How do you grip a surface where exposed hydrophobic side chains sit among lysines, arginines and histidines? That is the problem at this site on XerC, a bacterial site-specific recombinase. A binder has to cover nonpolar surface without burying charges that have no partner. The candidate here is a 63-residue helical minibinder. Every structure and every effect on binding below is computed, not measured.

Target sequence: MNINQKHEVDEKFSEYIHAFSLWMKQSGFTDATQREYLREVYTYLYSLRGEVPERAGKMNVINFLVSKQNSAGNRTRNRSLSAIRSFYIALIDFEMATRNPAMEVKKSKTEKNKKPVYLEEEEIVESLKYIQGRYRNRNIAIFLLMGYCGLRVGEVNRLDLHDFNKEKGIIHVFGKGRKWNEIPLPKILVDILVKIAEERIEPYHKKENAFFVSQKGRRLSVRQIQTIANQTFTALKEENPSVSNMKLSCHKLRHSFATMLLKKGVDVRVVKELLGHSSIETTMIYTHVNDEQKKNAMASVNIPLTANI

Starting binder: MSSFEEQLEAIESMDEDDMELLVIYLDVRGLTREEARALYRALSRNSDARDLLDRAYRDFYGL

Here is the predicted structure of the unmutated complex.
């Protein structure tokens, strides 16, 4: 932006720029962020072609962001949108605007025809039909632990025999932040895990405690778990047009679990605890989530399987 | 104070997992006017949080 363009903006929009600068200072923004945001707002105001910011709509914001994307790439686009959103928050706080058109821009123009990538509960159940072969029951259990209990692929890999308590119907998961998480299991998954433990492949090393053992007698690897899931997704996508264009992975099973619980009205704090999210600071804030709340959340999950496993 | 508003108090300490759950929450529940204002204010102060949220958003929508 040249010096003449900057002066034009200053002449016409000085009160808006002053209000935004003051708002950022009182809000505790760093000097670096304040400079970055002012630069973006100057360019945005210039793009309005004389229109005042409080009359600008989402189309004005979209047009500006499209011009930035064409010239500067994704990082600059994200910075521009954040600056414009903050600008309108400041204007609303100073009663200089009544709405924020940048918040109405949900990136729809650059991300057209996008929908969330997760499996509906019915699609998870459908996918189980495509788990076949000698180790079908083991692989169904692996899939259900990720899709109905929210386990990460690494947590499935690390699961040991001692982590499953069939009498209490729980598993202990050593997760992120070096924290143990206790997850109540749906009854049918308890029954499946009991059967898998009875059918467990004899490990090559006698001291191998892995819950899931490969055909070679070793702890089932992260890569092997991913391969099992990806083969299942491939088959599901071939048979179900609604998911055929989705980029599916083990992590998307975890997204599916979180989505399902939130749709059922489960408190987000309970979902976070079941997922095993852990910064030490965040965990301390939510230590009041108890076992009964986790049990009630998991009781809302029904795995519609018959006794044919 | 809602449990979502409590989550926003720690936005500067949110990691990728927290941001993923935030995106899923937004998709499923949406935000009240007050929650939206709190989120926008918090994100305005923290560029790292904005970048993490954008990555989580793109991943959830397959972008």
């Amino acid at each position: 932006m040249n010096i003449n363009q900057k002066h034009e903006v200053d002449e016409k929009f000085s009160e808006y720029i002053h209000a935004f600068s003051l708002w950022m200072k009182q809000s505790g923004f760093t000097d670096a962020t304040q400079r970055e945001y002012l630069r973006e707002v100057y360019t945005y105001l210039y793009s309005l072609r004389g229109e005042v910011p409080e009359r600008a709509g989402k189309m004005n914001v979209i047009n500006f962001l499209v011009s930035k994307q064409n010239s500067a790439g994704n990082r600059t686009r994200n910075r521009s949108l954040s600056a414009i959103r903050s600008f309108y928050i400041a204007l609303i706080d100073f009663e200089m605007a009544t709405r924020n058109p940048a918040m109405e821009v949900k990136k729809s123009k650059t991300e057209k025809n996008k929908k969330p990538v997760y499996l509906e509960e019915e699609e998870i159940v459908e996918s189980l039909k495509y788990i076949q072969g000698r180790y079908r029951n083991r692989n169904i259990a692996i899939f259900l632990l990720m899709g109905y209990c929210g386990l990460r692929v690494g947590e499935v890999n690390r699961l040991d025999l001692h982590d499953f308590n069939k009498e209490k119907g729980i598993i202990h998961v050593f997760g992120k932040g070096r924290k143990w998480n206790e997850i109540p299991l749906p009854k049918i998954l308890v029954d499946i895990l009991v059967k898998i433990a009875e059918e467990r492949i004899e490990p090559y090393h006698k001291k191998e405690n892995a819950f899931f053992v490969s055909q070679k007698g070793r702890r089932l690897s992260v890569r092997q778990i991913q391969t099992i899931a990806n083969q299942t997704f491939t088959a599901l996508k071939e048979e179900n047009p609604s998911v055929s264009n989705m980029k599916l992975s083990c992590h998307k099973l975890r997204h599916s679990f979180a989505t399902m619980l939130l749709k059922k009205g489960v408190d987000v704090r309970v979902v976070k605890e079941l997922l095993g999210h852990s910064s030490i600071e965040t965990t301390m804030i939510y230590t009041h989530v108890n076992d009964e709340q986790k049990k009630n959340a998991m009781a809302s999950v029904n795995i519609p399987l018959t006794a044919n496993i | 104070m809602s449990s979502f508003e409590e989550q926003l108090e720690a936005i500067e300490s949110m990691d990728e997992d927290d941001m993923e759950l935030l995106v899923i929450y937004l998709d499923v529940r949406g935000l009240t006017r007050e929650e939206a204002r709190a989120l926008y204010r918090a994100l305005s102060r923290n560029s790292d949080a904005r970048d993490l949220l954008d990555r989580a958003y793109r991943d959830f929508y397959g972008l």

In the starting model, binder helix 2 lays L21, I24, Y25 and V28 against the target's helices, while nearby D15, D17 and D18 form salt bridges. Helix 4 meets the target loop running from K114 to Y118. Each mutant is built on and compared with the baseline, meaning the best design so far.

Once A10->P, R45->H and D54->S are in the sequence, predicted affinity is far lower, and the binder has no reliable placement. Its A10 only grazes target I285, and the other two make no steady contact. Proline may disrupt helix 1, although this mutant doesn't isolate it.

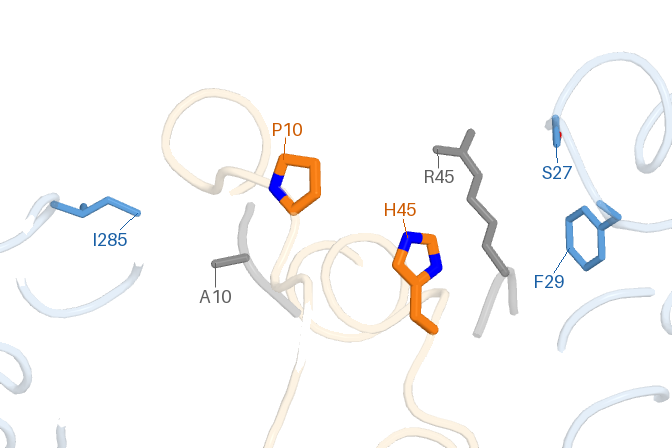
R45->H and A10->P are overlaid near target S27, F29 and I285, with old side chains gray, new ones orange and target residues blue. These views use one predicted model apiece and draw its polar contacts as dashes; the text goes by what most predictions agree on, which may be fewer bonds.

For L21->E with L43->V, the computed result is a large loss relative to the baseline. Binder L21 nestles against target V268, K272 and H277, whereas L43 has no steady partner there. No credible complex emerges, plausibly because a carboxylate is costly to bury beside a valine, even with a lysine nearby.

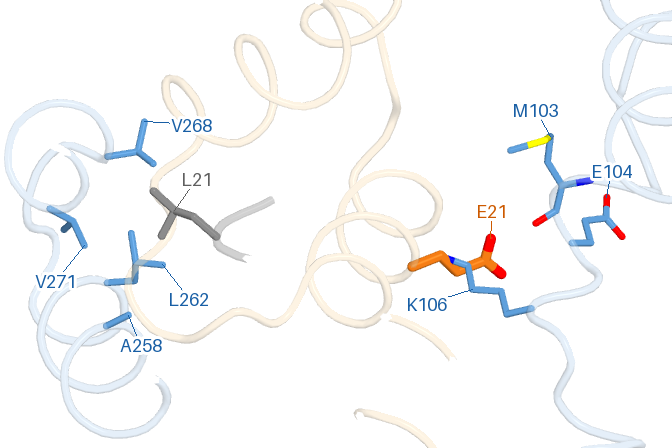
L21->E is overlaid among target residues including A258, L262, V268 and V271.

Engagement of the target by the Q7->R, R50->S mutant is predicted to wane sharply. Binder Q7 hydrogen-bonds to target K272 and makes a backbone hydrogen bond with Y286, while R50 has no lasting contact. Arginine could be repelled by this basic patch, but the new geometry is too uncertain to tell.

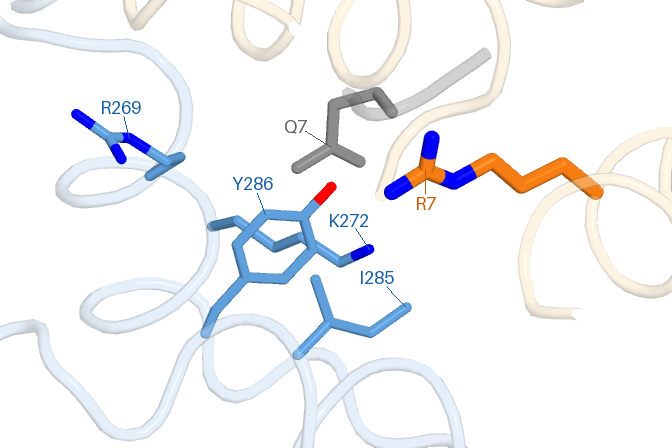
Q7->R is overlaid beside target R269, K272, I285 and Y286.

Basically, V28->E with F60->Q pushes modelled binding far downward, leaving no dependable pose. Binder V28 rests on target L262 and K263, and F60 lies against P116 and Y118 while pairing backbone to backbone with V117. Both hydrophobic contacts turn polar together, so either mutation could be responsible.

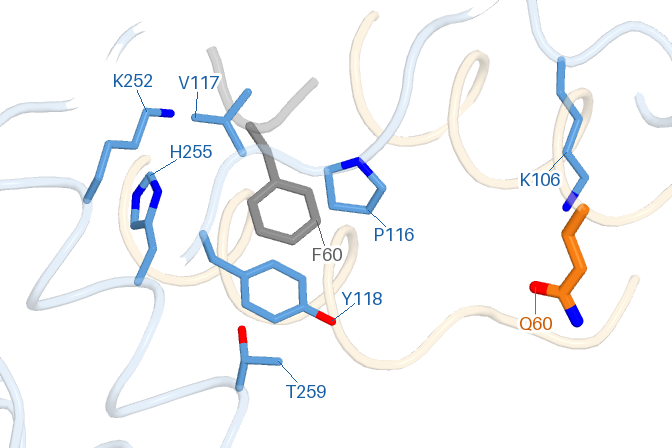
F60->Q is overlaid near target P116, V117, Y118 and H255.

The predicted verdict on L21->I, R37->I and R50->A is greatly reduced binding. Of these binder positions, only L21 steadily touches the target, around V268. Isoleucine is still hydrophobic, but it branches closer to the backbone and may fit that spot poorly. With no trustworthy pose and two arginines also gone, that remains a guess.

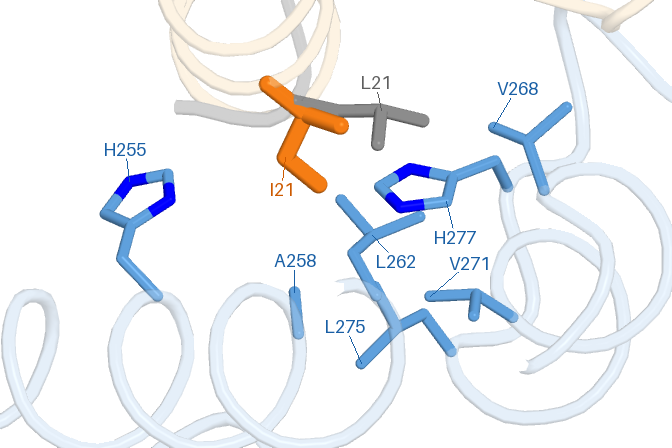
L21->I is shown with target L262, V268, V271, L275 and H277.

Against the target, S13->H, I24->Y and R50->V make for a much worse predicted binder, with no settled position. Binder S13 merely brushes target E281 and T282, but I24 fits against H255, A258, T259 and L262. A tyrosine ring may be a poor match for that space.

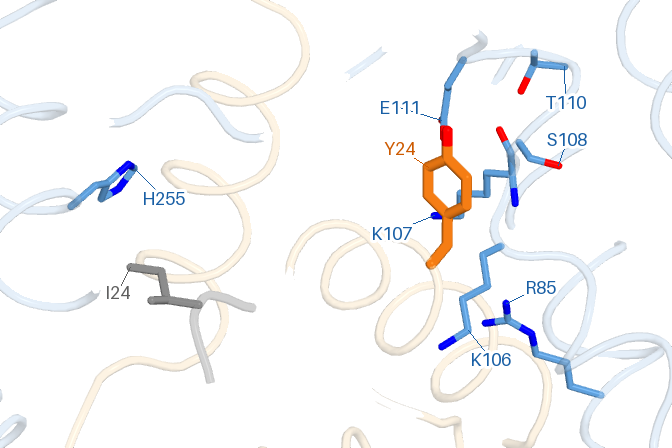
I24->Y is overlaid near target residues including R85, K106, E111 and H255.

With S44->T and R50->Q in the sequence, expected affinity is far lower, and the docking becomes uncertain. Neither original binder residue holds a steady target contact, so the contacts don't explain this one.

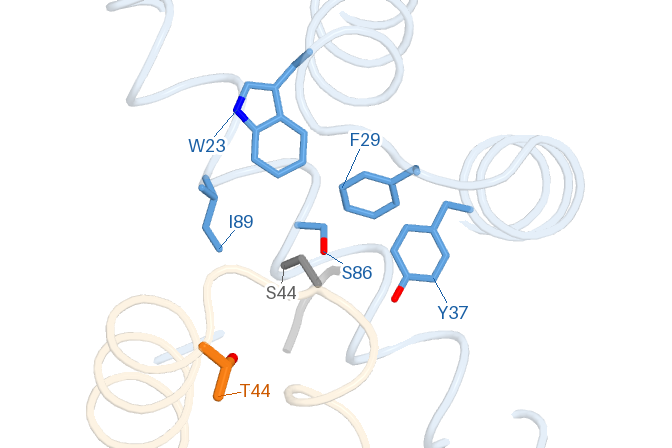
S44->T is overlaid near target W23, F29, Y37, S86 and I89.

For Y25->F with D54->S, the result is a large loss in predicted binding and no convincing complex. Binder Y25 leans on target L262 and V268, which phenylalanine should also manage. The missing hydroxyl or an indirect effect of changing D54 could matter, but the contacts offer no clear answer.

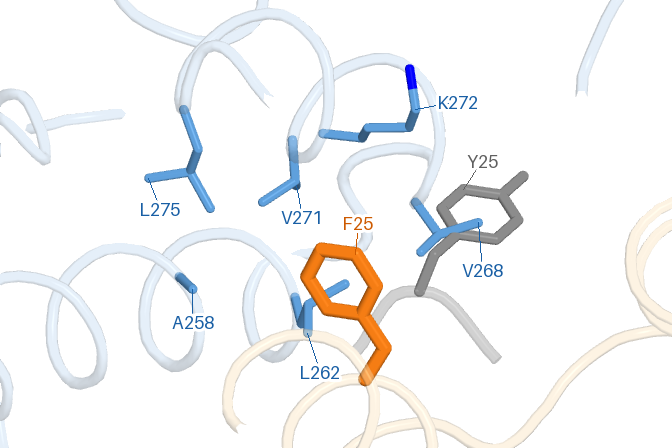
Y25->F is shown with target A258, L262, V268 and V271.

Modelled engagement by the Y57->H, L63->K mutant falls steeply, and its placement is unresolved. Binder Y57 has no stable contact in the baseline, while the terminal L63 rests against target K114. Putting lysine next to lysine may trade that packing for repulsion.

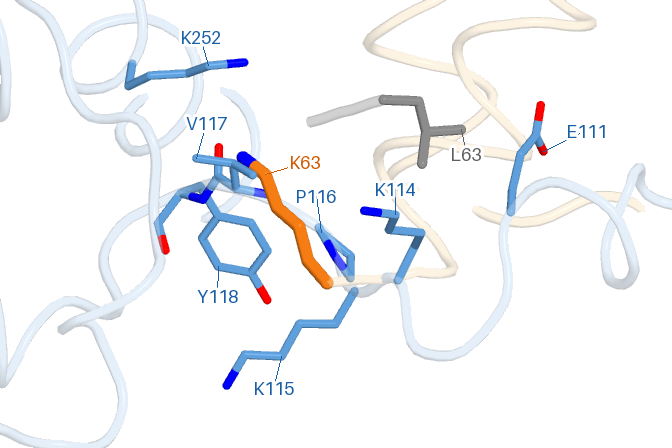
L63->K is overlaid by the target loop containing K114, K115 and P116.

Together, E20->Y, Y61->D and L63->A push predicted binding a long way downward. Binder E20 hydrogen-bonds to target H251, Y61 covers K115 and P116, and L63 meets K114. There is no reliable new pose, but stripping nonpolar surface from the binder's tail may cost more than an aspartate near lysines can repay.

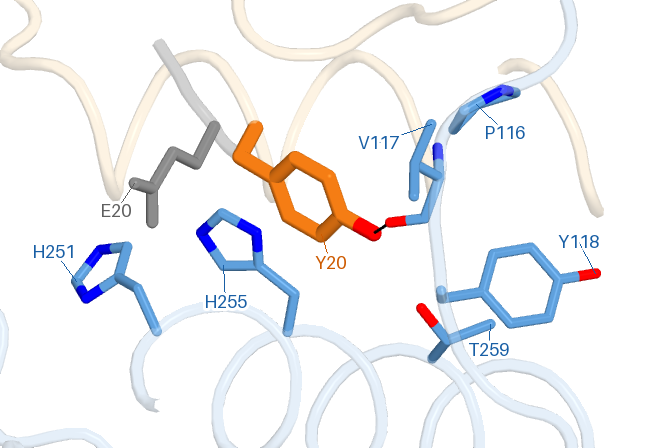
E20->Y is shown with target Y118, H251, H255 and T259.

The computed verdict on E6->Y with Y57->D is much weaker binding, without a well-defined complex. Tyrosine cannot reproduce the salt bridge from binder E6 to target R269. Aspartate also favors helices poorly, so the change at binder position 57 might unsettle helix 4.

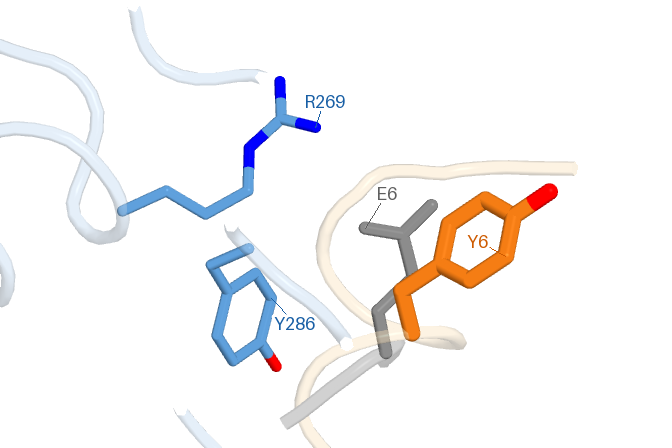
E6->Y is overlaid beside target R269 and Y286.

I24->T, R37->V and R41->F make for a far worse binder in the prediction, which cannot place it with confidence. Threonine offers less hydrophobic surface to the target patch around A258 and L262. Neither binder arginine steadily contacts the target, though replacing both could disturb helix 3.

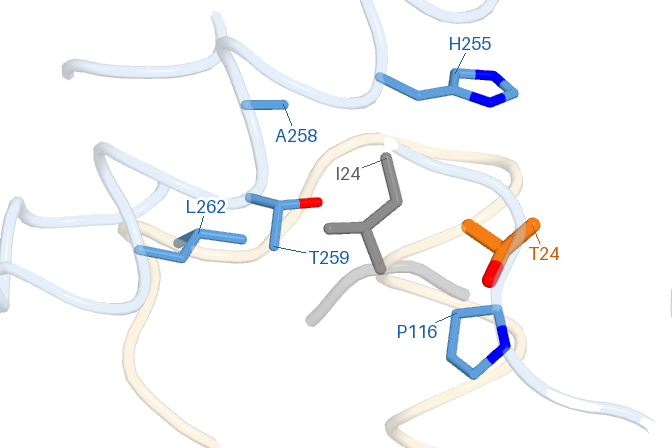
I24->T is overlaid among target H255, A258, T259 and L262.

Once E20->D, Y61->L and L63->A are in, predicted affinity is far lower and the pose is doubtful. Aspartate keeps the charge but may fall short of target H251. The smaller tail residues also offer less to target K114, K115 and P116, and these effects can't be separated.

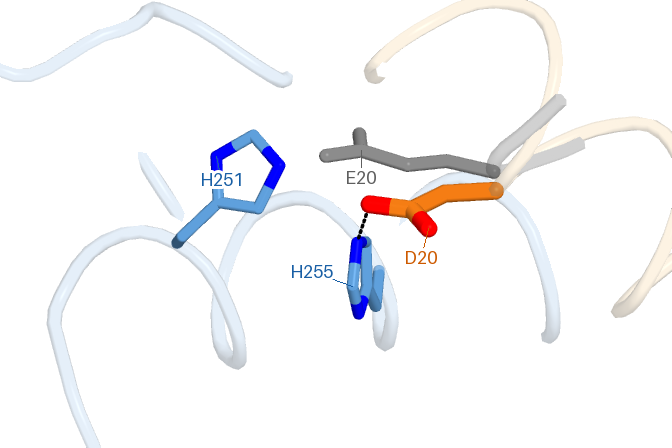
E20->D is shown with target H251 and H255.

For I24->L, R45->A and Y57->M, the modelled result is a heavy loss, with no secure placement. Only binder I24 has steady target contacts, including H255 and T259. Larger, smaller and now equal-sized replacements have all fared badly, which suggests that shape matters here, although each comes with other mutations.

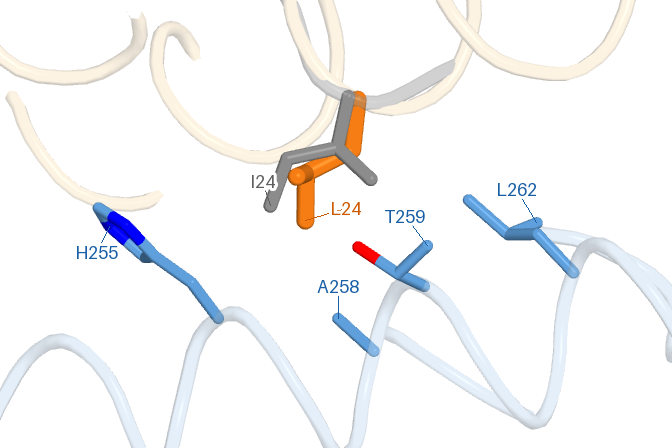
I24->L is overlaid among target H255, A258, T259 and L262.

Engagement by the D18->E, Y25->F, D59->E mutant is predicted to wane, though less drastically, and the binder shifts position. Its E18 keeps the salt bridge to target K272 and adds packing against K272 and H277, while F25 still meets L262 and V268. E59 retains the backbone hydrogen bond with target K252 but loses the salt bridge. Elsewhere, binder L21 picks up target L275, and binder S3 leaves R269. The broken bridge is a reasonable suspect, but so is the shift. The starting design remains the baseline.

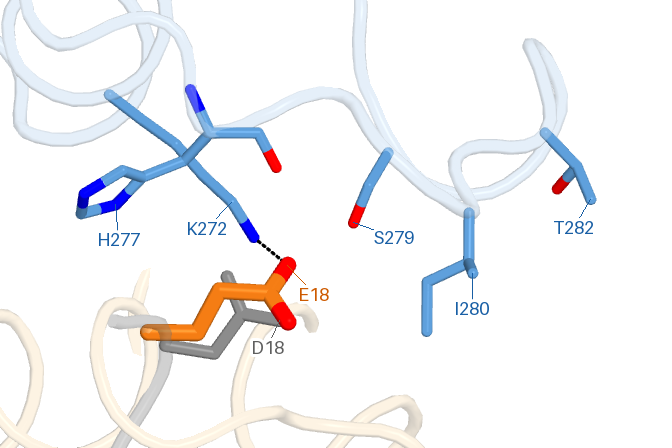
D18->E is shown with target K272, H277, S279, I280 and T282.

Basically, A10->S, S44->A and F60->W push predicted binding upward. Binder W60 preserves the packing against target P116 and Y118 and the backbone pairing with V117, and its larger ring also reaches H255. Binder A44 gains a backbone hydrogen bond with target T33, S10 skims T282 where alanine skimmed I285, and I24 loses touch with A258. Having an indole span the target's loop and helix is an attractive explanation, but tryptophan isn't tested alone. All three mutations enter the baseline.

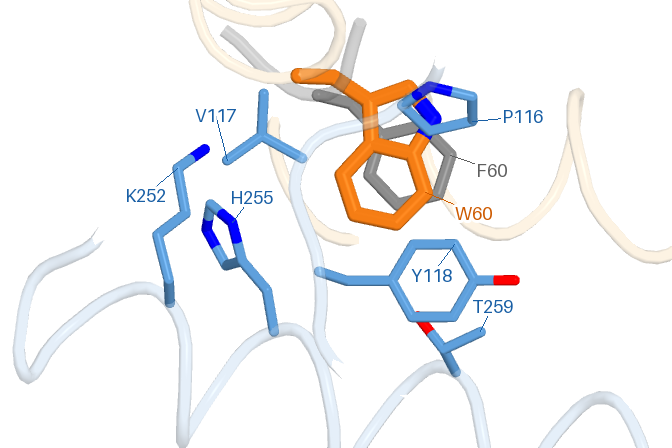
F60->W is shown with target P116, V117, Y118, K252, H255 and T259.

The predicted verdict on D18->E with Y40->E is improved binding over that new baseline. E18 gives up the salt bridge to target K272 and lies against H277. Binder Y40 by now only brushes target Y37 and S82, and E40 makes no steady contact. Elsewhere, binder D17 gains a salt bridge to target R254 and W60 reaches T259. Against that, binder S3 loses its packing with R269, R29 loses its hydrogen bond to the V266 backbone, and R58 comes close to the like-charged target R75.

The benefit may come from this wider resettling. Since D18->E also appears in a losing mutant, it can't be called helpful on its own. Both mutations are kept.

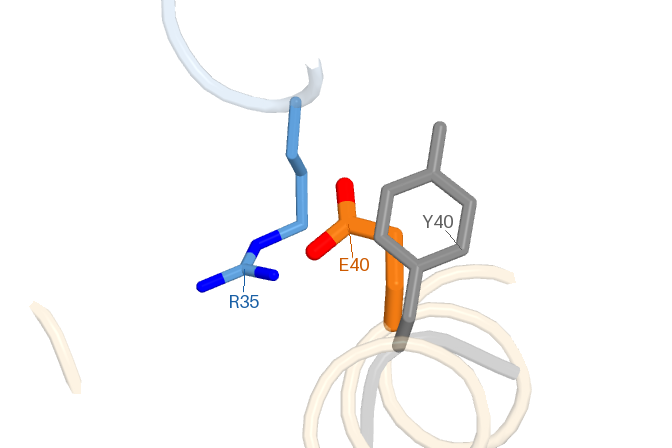
Y40->E is shown near target R35, with the two binders superimposed.

The best design overall therefore carries A10->S, D18->E, Y40->E, S44->A and F60->W, and it is predicted to bind far better than the start, with a confidently modelled interface.

Final binder: MSSFEEQLESIESMDEDEMELLVIYLDVRGLTREEARALERALARNSDARDLLDRAYRDWYGL

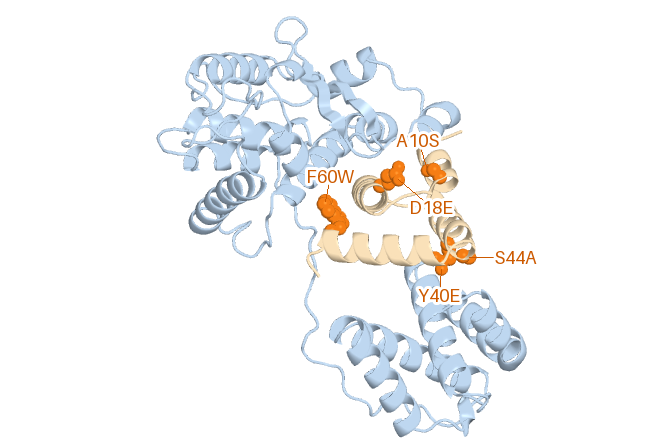
The whole final complex has the target in pale blue, the binder in pale orange and the side chains that differ from the start as orange spheres.

So what does this target want? The predictions favor a hydrophobic stripe on binder helix 2, with leucine at 21 against target V268, V271 and L275, isoleucine at 24 against H255 and T259, and Y25 and V28 over L262. They also favor aromatics on helix 4, with W60 spanning the target's loop and helix and Y61 lying along K114 to P116. Around these sit acidic binder residues: E6 pairs with target R269, D15 with K176, D17 with R152 and R254, and D59 with K252, while E20 hydrogen-bonds to H251 and H255 and E18 rests on H277.

The predictions disfavor mutants that make the hydrophobic contacts polar, reshape binder positions 21 or 24, remove or shorten the contacting acids, or add positive charge beside target lysines. Even changes away from the interface can accompany large predicted losses. Because every mutation here arrives with others, these preferences are firmer for the combinations than for any single residue.